# Recognition of a STAS domain by a helical minibinder

An arginine stands at the edge of a patch of leucines, valines and small polar residues on the target, a STAS domain-containing protein from Mycobacteriaceae.

Target sequence: MSQNRPDEGDGDDVETSDPPEGWYVEHYSVGHLVVVAVNGEVDALTAPRLTTAIREARAAAPEAGLIVDLPRVEFLASAGVTALLATRNQVPPSTPFGVVAGGSARRSMSVLGLDSVIALYRTVDEALTDTADG

Starting minibinder, 77 residues: PSIEEVRSLLEEAIERAERSGSFDIEEARRIIEAARRVNSSPALRRILRAVRRRDPDDITPEDYLLLLQIIYRFLSQ

That arginine, R107, forms a salt bridge with binder D63, while binder helices 3 and 4 lie against target V81, L85, L112 and L114. All structures and changes in binding described here are computational predictions, not measurements. Each design is built on the current lead, initially the starting sequence.

## D63Y

The replacement D63Y, in helix 4, underperforms the current lead in silico. Tyrosine keeps the contact with target V111 and adds F75 and S108, but gives up the salt bridge to R107. New contacts here and elsewhere apparently cannot repay the lost charge pair.

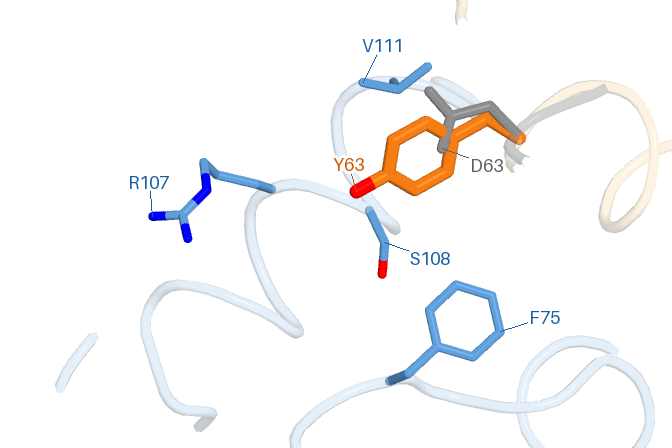
D63Y, with the old side chain gray, the new one orange, and target F75, R107, S108 and V111 blue. Each close-up shows one of several predicted models, with close polar atoms joined by dashes; the discussion ignores those that don't recur across predictions.

## D63M

Methionine at the same position also underperforms. It rests against target S108 and V111, but a neutral chain, however flexible, cannot complement the charge of R107.

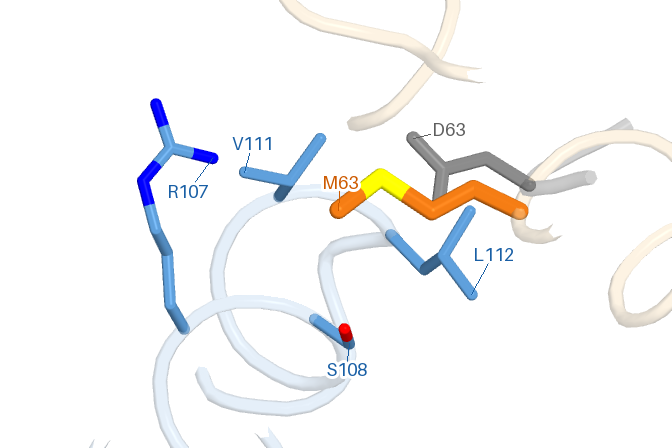
D63M beside target R107, S108, V111 and L112.

## R54E

With R54E, in a binder loop, the design underperforms in silico. Arginine donates a hydrogen bond to the backbone of target S110, which glutamate cannot do. Contact with target V111 survives, so the missing bond is a likely cause, although binder R46 also loses contact with target V117.

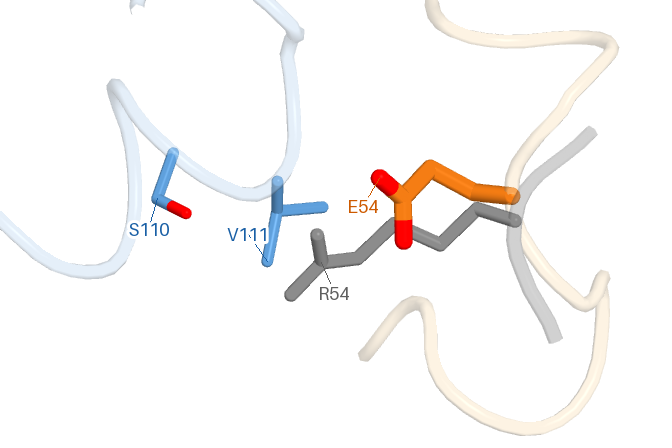
R54E near target S110 and V111.

## T60E and F74L

Together, T60E and F74L perform on a par with the current lead, and neither is kept. Loop position 60 only grazes target R107 with either side chain. In helix 4, leucine trades phenylalanine's contact with target L85 for one with T82.

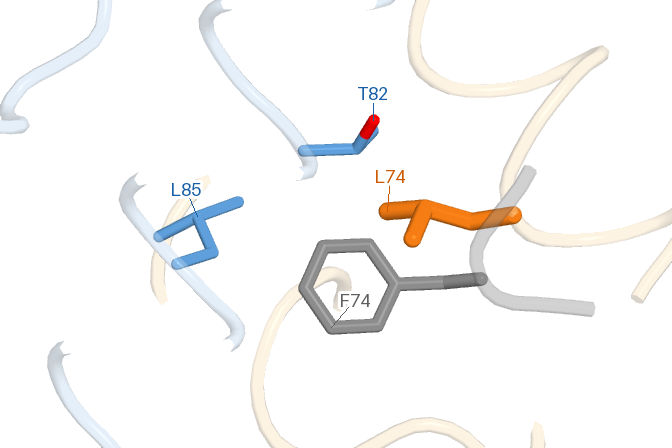
F74L with target T82 and L85.

## A50V

A50V, in helix 3, outperforms in silico and becomes the current lead. Alanine scarcely reaches target G113, whereas valine settles against it, plausibly filling space that glycine leaves open. Binder R46 and R54 gain hydrogen bonds to the target backbone at S116 and V111, respectively, while binder D63 loses its V111 contact.

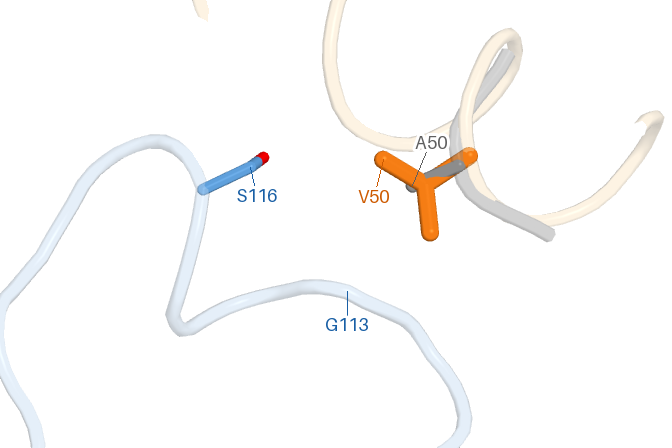
A50V near target G113 and S116.

## I59S

The loop replacement I59S underperforms by a wide margin. Isoleucine only brushes target V111, and serine makes no lasting contact. So small an interface change explains little; isoleucine may support the binder's own loop.

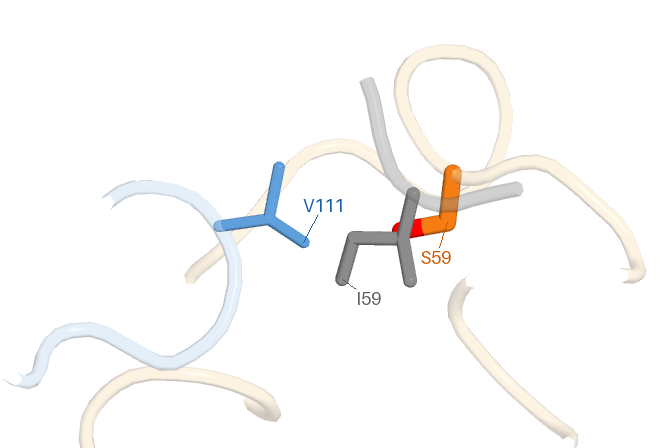
I59S with target V111.

## L66V and Q69N

Combining L66V and Q69N in helix 4 yields a design that underperforms. Valine retains contact with target S78 and L112, and asparagine packs more closely against S78, while binder R73 stops packing there. The effects of the two replacements cannot be separated.

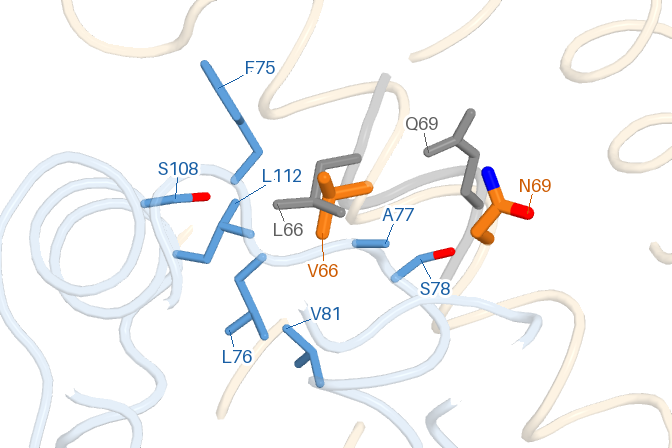
L66V and Q69N amid target residues including S78, V81 and L112.

## S41L

In silico, S41L underperforms severely. Neither side chain at this loop position touches the target consistently, so the contacts leave the result unexplained.

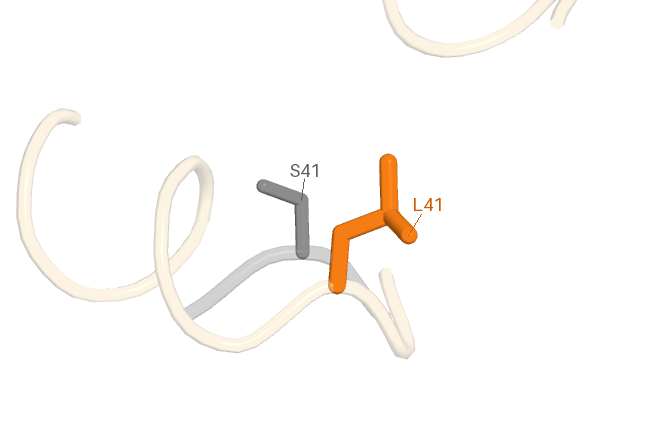
S41L, with the old binder superimposed on the new pose and no target residue near enough to draw.

## R46E and I70L

The design carrying R46E and I70L underperforms the current lead. In helix 3, glutamate stays against target V117 but lacks arginine's hydrogen bond to the S116 backbone. In helix 4, leucine keeps target V81 and exchanges S78 for L85. Either replacement could be responsible.

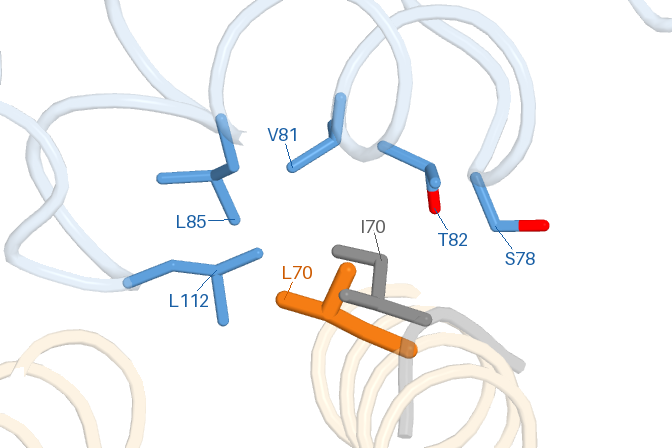
I70L among target S78, V81, T82, L85 and L112.

## R46H

R46H, made alone, underperforms as well. Histidine likewise preserves contact with target V117 and loses the bond to S116, suggesting that arginine's long reach as a hydrogen-bond donor matters here.

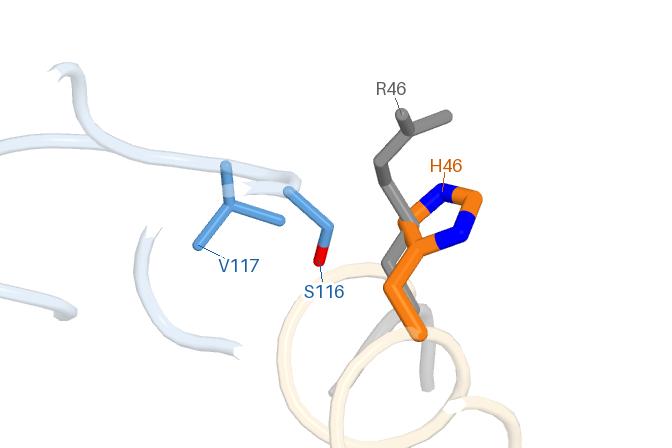
R46H beside target S116 and V117.

## D63W

D63W greatly underperforms in silico. Tryptophan lies against target S108 and V111 without the R107 salt bridge, and binder V51 loses touch with target L112. All three neutral replacements at this position thus point to the value of the charge, with tryptophan's bulk perhaps adding a further cost.

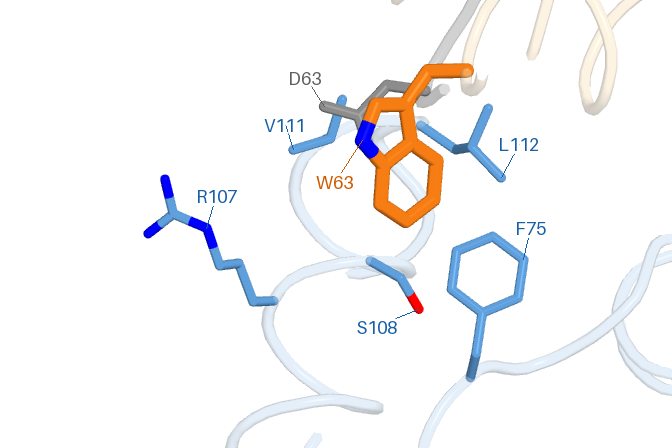
D63W with target F75, R107, S108, V111 and L112.

## I59Y

With I59Y, the design underperforms. Tyrosine contacts target V111 more fully than isoleucine and hydrogen-bonds to its backbone, but binder R54 loses its bonds to both target S110 and V111. The new interaction seems to displace more useful ones.

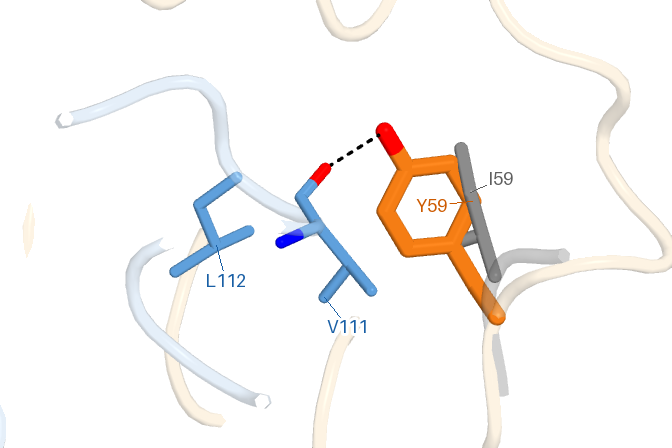
I59Y next to target V111 and L112.

## I47V

I47V, in helix 3, outperforms by a wide margin in silico and joins A50V in the current lead. Valine, one carbon smaller, still touches target L85 and L114. Nearby, binder S41 gains a hydrogen bond to target N89, and binder A43 now meets target L85 and R88. The trimmed side chain may let the start of the helix sit closer.

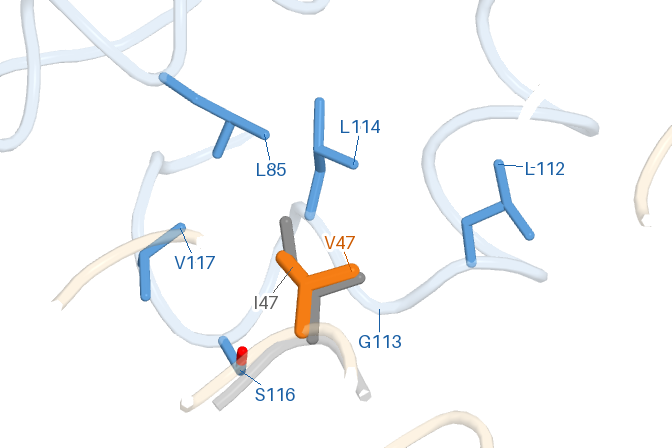
I47V among target residues including L85, L114 and V117.

## E26A and I70T

The pair E26A and I70T outperforms the current lead, and both are carried forward. Position 26, in helix 2, has no persistent target contact before or after. Threonine at 70 keeps target V81 but releases S78, while binder L66 gains target A77 and V81. A smaller neighbor may help that leucine settle, but neither replacement is tested alone.

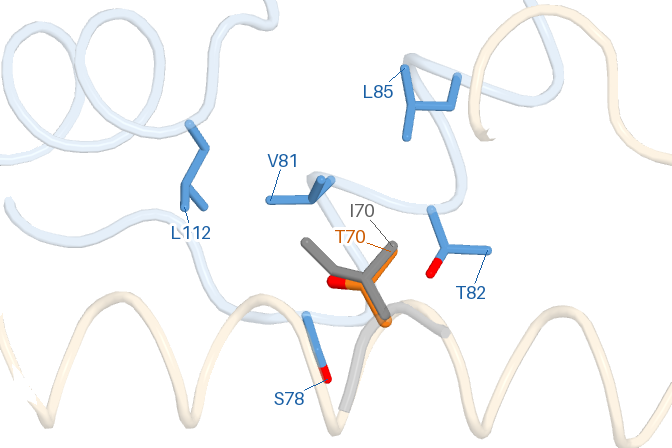
I70T facing target S78, V81, T82, L85 and L112.

## D58N and Q77V

Two loop replacements, D58N and Q77V, together underperform in silico. Position 58 still just skims target V111, position 77 loses a marginal contact with target T82, and binder D63 regains its V111 contact. These small shifts offer no clear explanation.

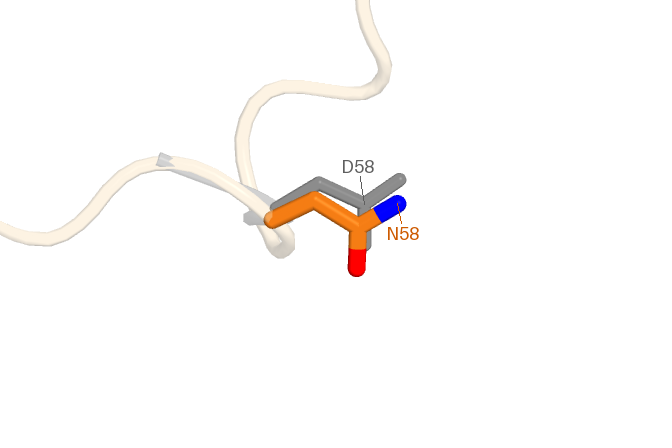
D58N, with no target residue close enough to appear.

## P42V and R54Y

The design combining P42V and R54Y underperforms heavily. In the current lead, P42 in helix 3 lightly touches target N89, and R54 bonds to the target backbone at S110 and V111. The altered binder cannot be placed reliably on the target, so its contacts, and each replacement's share of the loss, remain unknown.

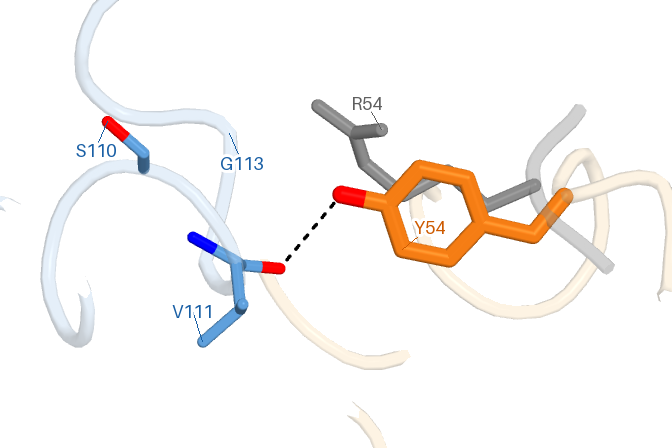
R54Y drawn with target S110, V111 and G113.

## L67M

L67M, in helix 4, strongly underperforms in silico. Methionine keeps target L112 and adds V111, yet binder A43 and V47 both lose target L85. Changing this side chain's shape may disturb the seating of the neighboring helix.

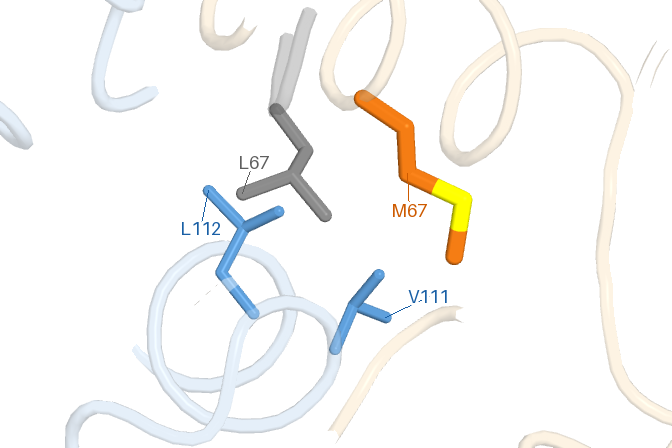
L67M beside target V111 and L112.

## L66H

Histidine in place of L66 also underperforms sharply. Leucine spans target F75, A77, S78, V81 and L112, whereas histidine holds no stable contact. Binder A43 also loses its interactions with target L85 and N89, and binder D63 its hydrogen bond to target S108. A polar ring appears poorly suited to this largely nonpolar patch.

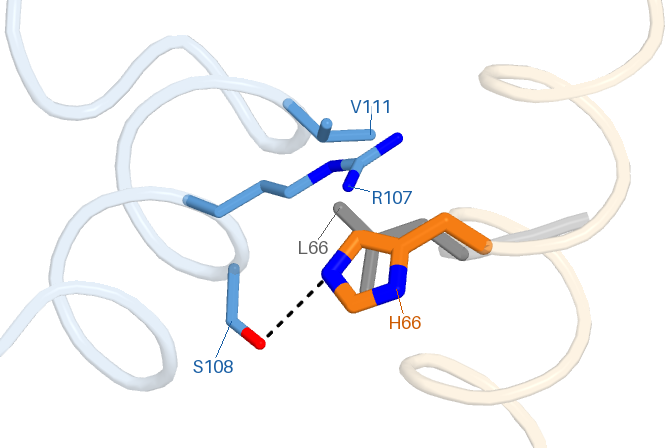
L66H with target R107, S108 and V111, the old binder overlaid on the new pose.

## What the target wants from a binder

The best design carries E26A, I47V, A50V and I70T. It far outperforms the starting sequence in silico, and its interface is predicted with confidence.

Final sequence: PSIEEVRSLLEEAIERAERSGSFDIAEARRIIEAARRVNSSPALRRVLRVVRRRDPDDITPEDYLLLLQTIYRFLSQ

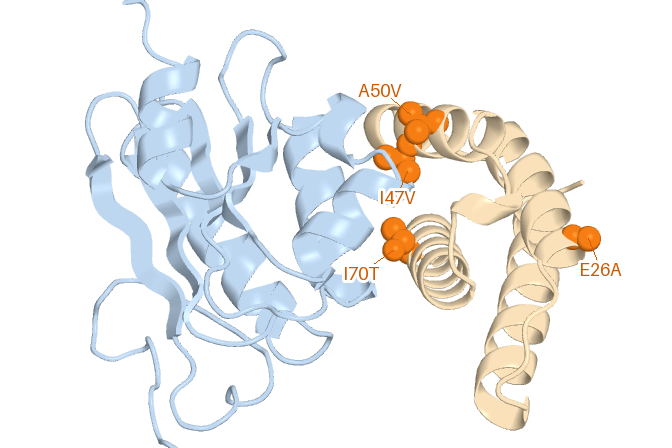
The final complex, with the target pale blue, the binder pale orange and side chains that differ from the start as orange spheres.

The predictions favor a closely fitted aliphatic center: binder V47 against target L85 and L114, binder V50 over target G113, and binder V51, L66 and L67 around target L112. Size needs tuning in both directions, since valine improves on isoleucine at 47 and on alanine at 50. Along helix 4, T70, favored in combination with E26A, meets target V81, while binder R73 bonds to target S78 and binder F74 covers target T82 and L85.

Around this center, the predictions favor specific polar partners: aspartate at 63 for target R107, arginines at 46 and 54 for the target backbone, and serine at 41, which in the final design bonds to target N89. They disfavor trading the salt bridge or the arginines' hydrogen bonds for extra packing, putting histidine at 66 or methionine at 67, and replacing binder S41 with leucine or I59 with serine or tyrosine. Even a position with little target contact can be costly to change.